The target is a lysozyme inhibitor LprI-like N-terminal domain-containing protein from an unclassified Dyella: MDARRSEKATVTPRESAPQERPRITAFIAIAAGLTTERAAQDGRLNTTYKALLGKLQGEAKDDLVIAERARLDFHNKSDSLESALYGDGRVADLEVTQNEVFRLCERANTLERYLSIANDL

The starting binder is an antibody Fv: VH: EVQLVQSGAEVKKPGESLKISCRGSGYTFTDYGIGWVRQMPGKGLEWMGIIIPQFSFTRYSPSFQGQVTISADKSINTAYLQWSSLKASDTAMYYCARINFRSVPGEDALDYWGQGTLVTVSS VL: DIQMTQSPSSLSASVGDRVTITCRASQSIGNALNWYQQKPGKTPKLLIYAASTLQSGVPSRFSGSGSGTDFTLTISSLQPEDFATYYCQQTKGLFIWSFGQGTKVEIK

Computed backbone of the complex, before any changes:
Amino acid sequence: MDARRSEKATVTPRESAPQERPRITAFIAIAAGLTTERAAQDGRLNTTYKALLGKLQGEAKDDLVIAERARLDFHNKSDSLESALYGDGRVADLEVTQNEVFRLCERANTLERYLSIANDL
Amino acid sequence: EVQLVQSGAEVKKPGESLKISCRGSGYTFTDYGIGWVRQMPGKGLEWMGIIIPQFSFTRYSPSFQGQVTISADKSINTAYLQWSSLKASDTAMYYCARINFRSVPGEDALDYWGQGTLVTVSS
Amino acid sequence: DIQMTQSPSSLSASVGDRVTITCRASQSIGNALNWYQQKPGKTPKLLIYAASTLQSGVPSRFSGSGSGTDFTLTISSLQPEDFATYYCQQTKGLFIWSFGQGTKVEIK
Repeated sequence: MDARRSEKATVTPRESAPQERPRITAFIAIAAGLTTERAAQDGRLNTTYKALLGKLQGEAKDDLVIAERARLDFHNKSDSLESALYGDGRVADLEVTQNEVFRLCERANTLERYLSIANDL
Repeated sequence: EVQLVQSGAEVKKPGESLKISCRGSGYTFTDYGIGWVRQMPGKGLEWMGIIIPQFSFTRYSPSFQGQVTISADKSINTAYLQWSSLKASDTAMYYCARINFRSVPGEDALDYWGQGTLVTVSS
Repeated sequence: DIQMTQSPSSLSASVGDRVTITCRASQSIGNALNWYQQKPGKTPKLLIYAASTLQSGVPSRFSGSGSGTDFTLTISSLQPEDFATYYCQQTKGLFIWSFGQGTKVEIK
């Protein structure tokens, strides 16, 4: 497992964990945390993508759009494949979601690197 | 007795803001979720989104993301649904419902419902 | 997103009839399916959760079956108070829990 994935998968709730909550299970707490992290990484990716679009012109800008469409397609198809491989269980749902978050995080990191390069030009 | 009591009917104009409420009683509010469900006139039920008050966690159906805000105040066992700028197409009945999270997969359900809040948005 | 399709959209039946309503998911949802009843002008009421588990206080003439993508709600002997609209709902999605479009059961 990628060390960045492990670091990015560590999510703490905004509030302290309850001591006696029989209706809120560990599964729900983990699912909520992963959902929150997914939204954060998706937002970071989109914000960085838009910033990079604003820095690029002509063919480079077109190539960025094409690359992001291919990335999104790969992301969605990877989700479909993993859902089929891991099955219908709740643990499988969390694993598929964690992999989704990892892919978003890695892509956002890559786009940030590209943006840093573009800003230096 | 578990009850969800919603705020009263609203008549508004396009562009106005609105915040409707759902107060839970008869149970430990922070042990459950609250879901919001829209029903447009003559239409079916639509899932809008959820809050889990214990964590201040929200998630919206894609159709409602950015269109409404779901929130809660744990100190008064109350969830809220709000719009910053109403549209005529927001005319509908809005229900809150308690989400019973169960430890067994597939058993999550909306086990108690509020009475609904009719929101009418017209010029 | 997981889409839920109910069949039929409406039906007419007489008191005492056996009524079946189907619900189909766009992808496998295991047993994560609930059924709700909404009488005209009233709030929805949970009937069945986990595809086949009857909610407390719901008459035994209601039953649910199915898993995966195809689900059925059955009313074994329709009563006057059962004329309503019925909705299925999936809870497989993480906190995005779509409803079917509803099936209206009317008096013949």

The site includes a hydrophobic patch around target I24, I28, A29, A31 and A32, flanked by R23, and a charged stretch holding D88, R90 and D93. Numbering runs sequentially along each chain and follows no antibody scheme. Every structure and binding effect here is computed, with nothing measured. Each design modifies the parent sequence, meaning the best one so far.

## Design 1

Problem: What do heavy-chain R102Q/V104P do in CDR-H3?

Solution: The modelled interaction gets stronger, and both changes enter the parent sequence. Heavy-chain R102 holds a positive charge near target R23, whereas glutamine rests against R23 and hydrogen-bonds to its backbone. Neither residue at heavy-chain 104 makes a lasting contact. The pose shifts, adding contacts with target I24, A31 and D88. Relief of repulsion is a plausible cause, though proline may also shape the loop.

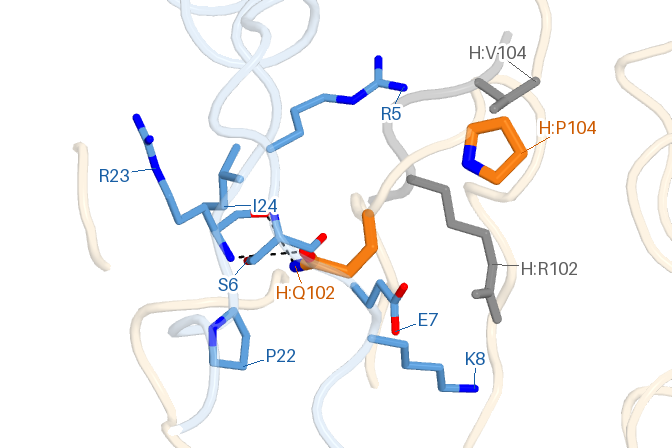
Heavy-chain R102Q/V104P near target P22, R23 and I24, with the old binder overlaid on the new pose, old side chains gray, new ones orange and target residues blue. Here and below, any dashes link polar atoms that lie close in one sampled model; the description keeps to bonds found in a majority of the models.

## Design 2

Problem: How does heavy-chain Q102Y fare with light-chain L94I in CDR-L3?

Solution: This design is predicted to bind more weakly and is set aside. Tyrosine loses the hydrogen bond and packing with target R23 and only grazes R21. As the pose shifts, isoleucine trades target A31 and T97 for the charged D93, probably a poorer partner for a hydrocarbon. Either change could be responsible.

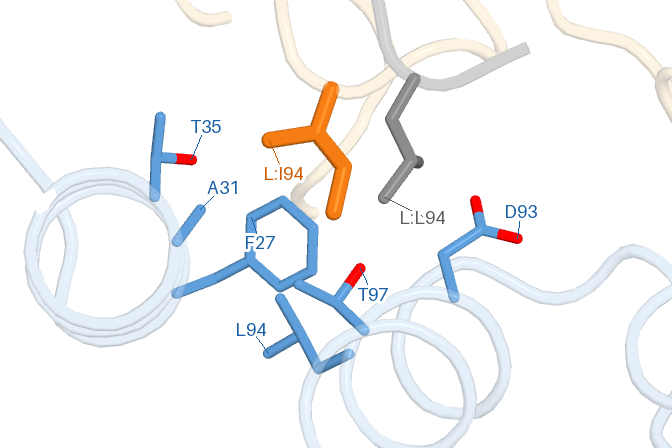
Light-chain L94I with target A31, D93 and T97.

## Design 3

Problem: What follows from heavy-chain S103Y in CDR-H3?

Solution: The change is predicted to be harmless but brings no gain, so serine stays. Serine only brushes target T25, and tyrosine finds no steady partner, suggesting that the added ring goes unused.

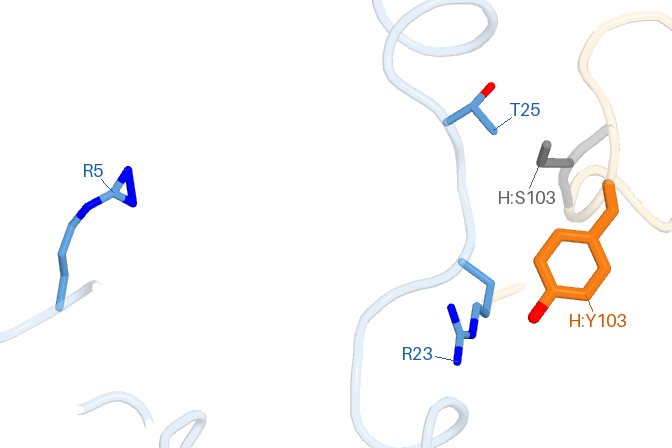
Heavy-chain S103Y with target R23 and T25.

## Design 4

Problem: What happens with heavy-chain F55I/D108Y (CDR-H2 and H3) and light-chain S28F/G30L (CDR-L1)?

Solution: They are expected to reduce affinity sharply and are dropped. In the parent sequence, heavy-chain F55 lies against target I24 and A29, heavy-chain D108 forms a salt bridge with target R90, and both light-chain residues hydrogen-bond to target D88. Bulky hydrophobic groups may suit that aspartate poorly, but the variant has no reliable pose to inspect.

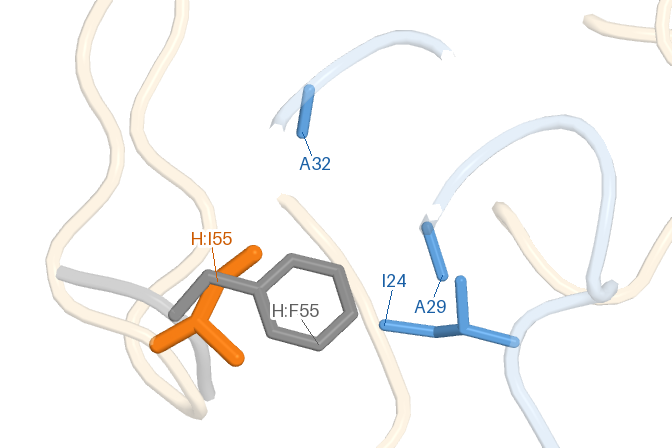
Heavy-chain F55I, overlaid on the parent pose, with target I24, A29 and A32.

## Design 5

Problem: What is the effect of heavy-chain Y32W in CDR-H1?

Solution: Predicted affinity stays about level, and tyrosine is retained. Both rings merely skim target I24. A backbone hydrogen bond appears between heavy-chain F101 and target T25, without evident benefit.

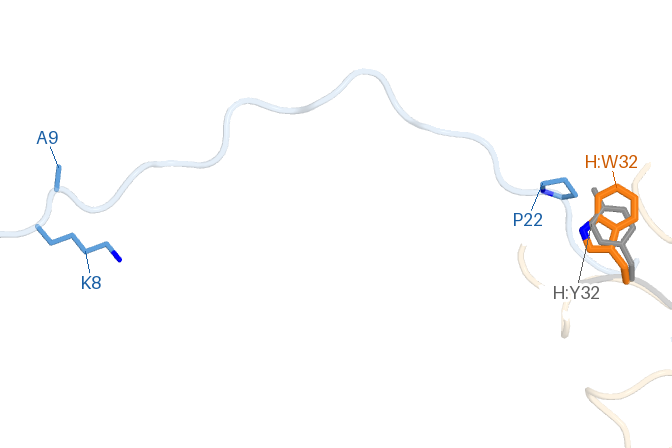
Heavy-chain Y32W with target K8, A9 and P22.

## Design 6

Problem: How do heavy-chain P105L/D108P and light-chain T91D/L94W, in the two CDR3 loops, affect the complex?

Solution: They are predicted to stabilize it, and all four carry forward. Leucine at light-chain 94 reaches target A31 and T97; tryptophan also covers target F27, R90, D93 and L94, and hydrogen-bonds to T97. Light-chain D91 bonds through its backbone to target R90, where threonine has no steady contact.

The heavy-chain changes give up packing and a salt bridge with target R90, and light-chain K92 and F95 lose some packing. The broad indole ring may outweigh these losses, but its share is not isolated.

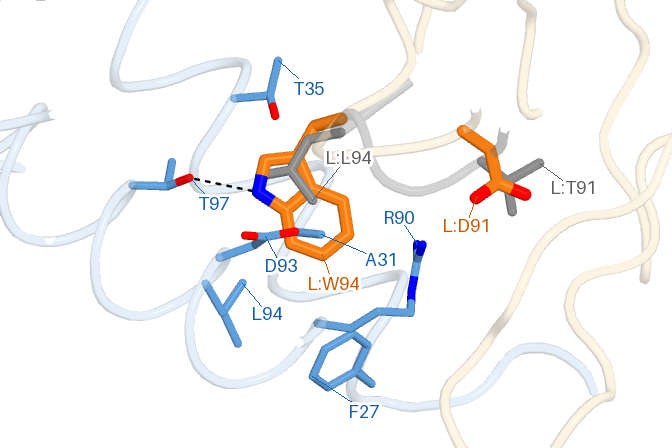
Light-chain T91D/L94W with target F27, A31, R90, D93 and T97.

## Design 7

Problem: What results from heavy-chain Y32N/F57V/F101I, one in each CDR, with light-chain I29N in CDR-L1?

Solution: The modelled interaction gets much weaker, and the parent sequence stands. No trustworthy pose emerges. Beforehand, heavy-chain F57 covers target A32 and T35, and heavy-chain F101 meets target I28, while the other two positions hardly touch the target. Smaller side chains may leave the hydrophobic patch poorly covered.

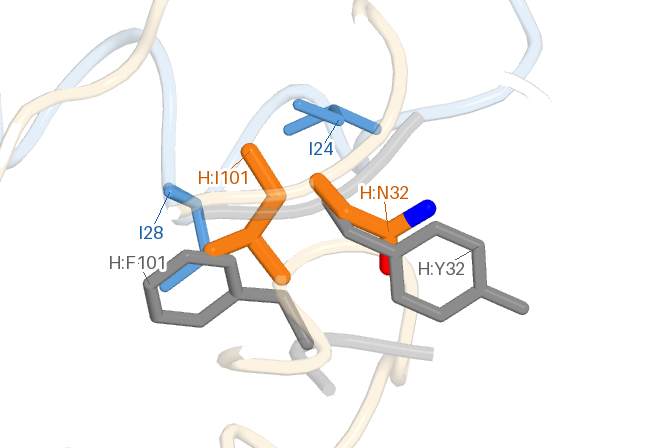
Heavy-chain Y32N/F101I, overlaid on the parent pose, with target I24 and I28.

## Design 8

Problem: How do heavy-chain F55N/P108L and light-chain I29Y/F95L fare together?

Solution: The set is predicted to be very harmful and is discarded. Of the replaced residues, only heavy-chain F55 packs appreciably, against target I24 and A29. Polar asparagine seems a poor match for that surface, though without a dependable pose the other changes remain suspects too.

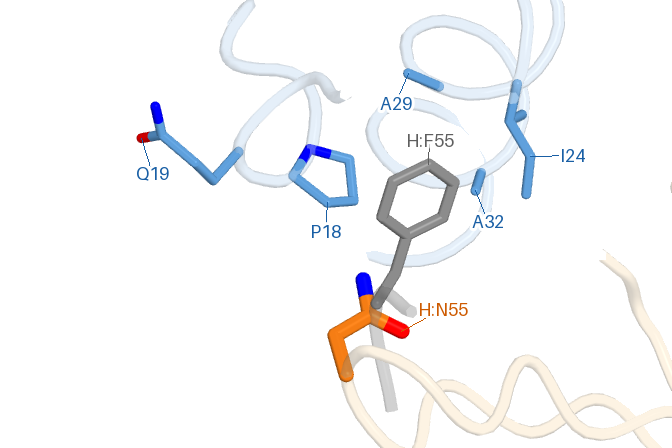
Heavy-chain F55N, overlaid on the parent pose, with target I24, A29 and A32.

## Design 9

Problem: What do heavy-chain D31N/G106P do in CDR-H1 and H3?

Solution: Expected affinity hardly moves, and neither is kept. Asparagine leans on target R23 just as aspartate does. Proline turns glycine's faint contacts into packing with target F27, I28 and R90, plus a backbone hydrogen bond to R90. Other contacts come and go, and it is unclear why the fuller packing earns nothing.

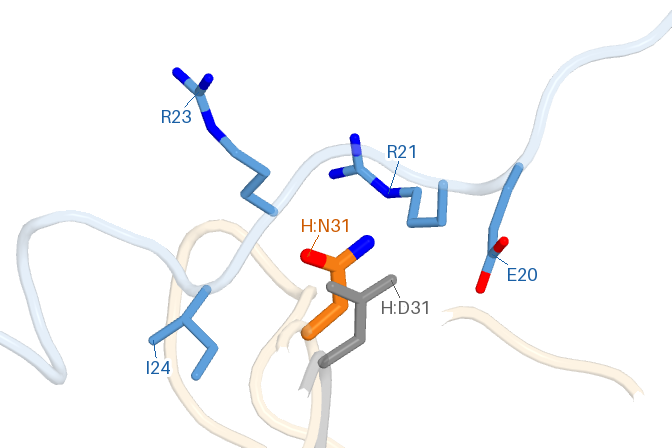
Heavy-chain D31N with target R21, R23 and I24.

## Design 10

Problem: What does heavy-chain P108T do in CDR-H3?

Solution: The design is predicted to bind more tightly and becomes the parent sequence. Proline grazes target R90 and threonine grazes I28, so the effect is probably indirect. Heavy-chain F101 gains backbone hydrogen bonds to target T25 and heavy-chain F55 reaches target A32, although light-chain G93 loses its bond to target D93. Removing proline's backbone constraint may let the loop settle better.

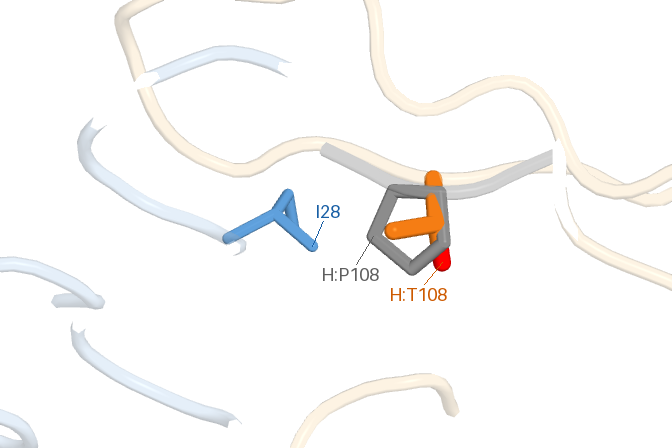
Heavy-chain P108T with target I28, the old binder overlaid on the new pose.

## Design 11

Problem: What comes of heavy-chain F57L/F101M with light-chain G30N/A32D in CDR-L1?

Solution: They are predicted to destabilize the complex severely and are not adopted. The replaced phenylalanines cover target I24, I28, A32 and T35, while light-chain G30 bonds through its backbone to target D88 and light-chain A32 brushes target R90. Losing flat rings or a flexible glycine could matter, but the new pose is too uncertain to tell.

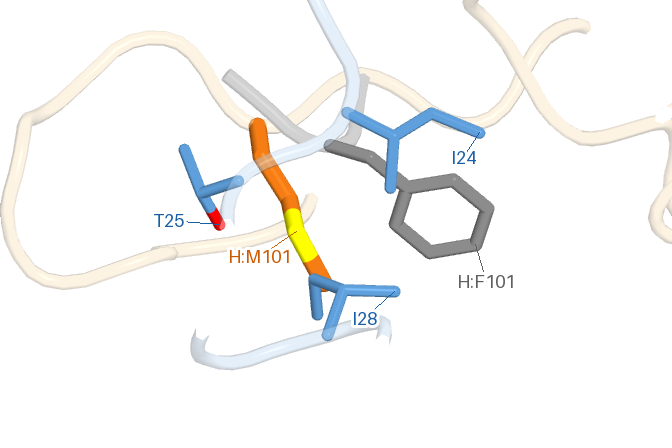
Heavy-chain F101M, overlaid on the parent pose, with target I24, T25 and I28.

## Design 12

Problem: How does the binder respond to heavy-chain E107D/L110I and light-chain W94L/W97L in the CDR3 loops?

Solution: It is predicted to bind far more weakly, so the parent sequence remains. Leucine at light-chain 94 touches only target F27 and I28, losing tryptophan's wide coverage and its bond to T97. The shorter heavy-chain D107 no longer rests on target R90. This fits an important role for the indole, although heavy-chain 110 and light-chain 97, without steady target contacts before or after, may support the loops.

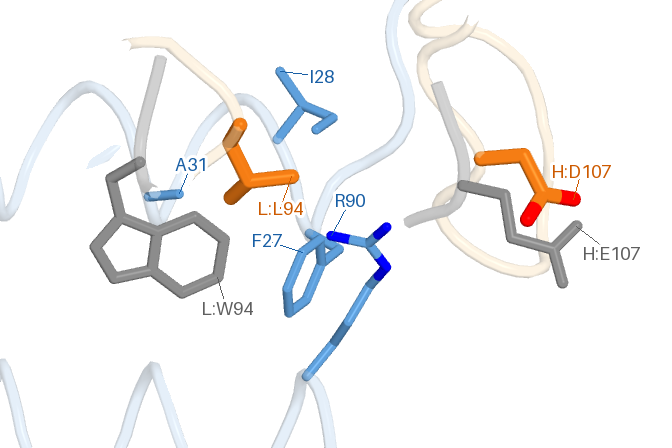
Light-chain W94L and heavy-chain E107D with target F27, I28, A31 and R90, the old binder overlaid on the new pose.

## Design 13

Problem: What is the outcome of heavy-chain T30Q/F57W/F101I/S103F, spread over all three CDRs?

Solution: The combination is expected to reduce affinity greatly and is left behind. Heavy-chain I101 still meets target I24 and I28, but heavy-chain 101 and 103 lose their backbone bonds to target T25, and heavy-chain Q102 loses packing against target P22 and R23. Heavy-chain W57 keeps its packing and adds a bond to target T36, while heavy-chain 30 stays peripheral. A loosened CDR-H3 is a reasonable inference.

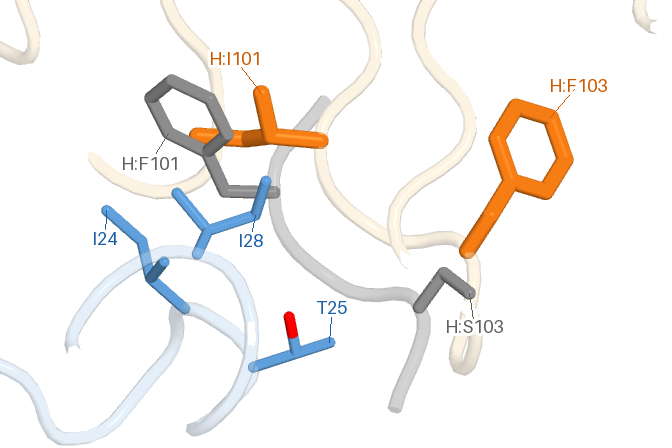
Heavy-chain F101I/S103F with target I24, T25 and I28.

## Design 14

Problem: What does light-chain S28W do in CDR-L1?

Solution: The modelled interaction gets weaker, so serine stays. Both residues touch and hydrogen-bond to target D88. With tryptophan, however, light-chain G30 loses its bond to that aspartate, and heavy-chain F55 and E107 lose packing on target A32 and R90, respectively. Light-chain K92 gains a backbone bond to target R90, but the bulk seems to disturb the wider fit.

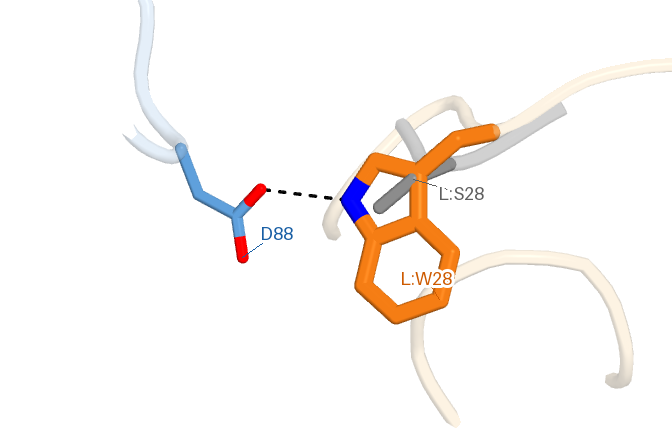
Light-chain S28W with target D88.

## What the target wants

Design 10 is the best overall and is predicted to bind far more tightly than the start. It carries heavy-chain R102Q/V104P/P105L/D108T and light-chain T91D/L94W: VH: EVQLVQSGAEVKKPGESLKISCRGSGYTFTDYGIGWVRQMPGKGLEWMGIIIPQFSFTRYSPSFQGQVTISADKSINTAYLQWSSLKASDTAMYYCARINFQSPLGETALDYWGQGTLVTVSS VL: DIQMTQSPSSLSASVGDRVTITCRASQSIGNALNWYQQKPGKTPKLLIYAASTLQSGVPSRFSGSGSGTDFTLTISSLQPEDFATYYCQQDKGWFIWSFGQGTKVEIK

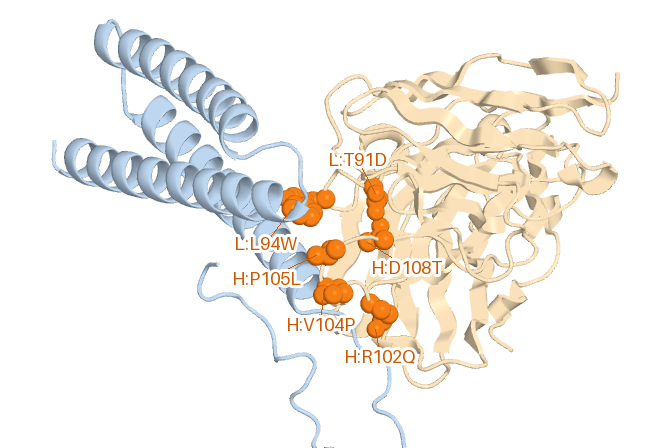
The final complex, with the target pale blue, the binder pale orange and side chains that differ from the start as orange spheres.

The predictions favor aromatic cover for the hydrophobic surface: phenylalanines at heavy-chain 55, 57 and 101 and light-chain 95 over the stretch from target I24 to T35, and tryptophan at light-chain 94 spanning target F27, A31 and T97. Beside target R23 they favor neutral, polar heavy-chain Q102, with the neighboring backbone bonded to target T25.

At the charged stretch, they favor small light-chain S28 and G30 against target D88. In the final model, light-chain D91 and K92 form salt bridges with target R90 and D93, respectively.

They argue against bulk at light-chain 28 and, on evidence from combined changes only, against arginine or tyrosine at heavy-chain 102 and non-aromatic replacements for the contacting rings. Extra contacts alone do not ensure a predicted gain.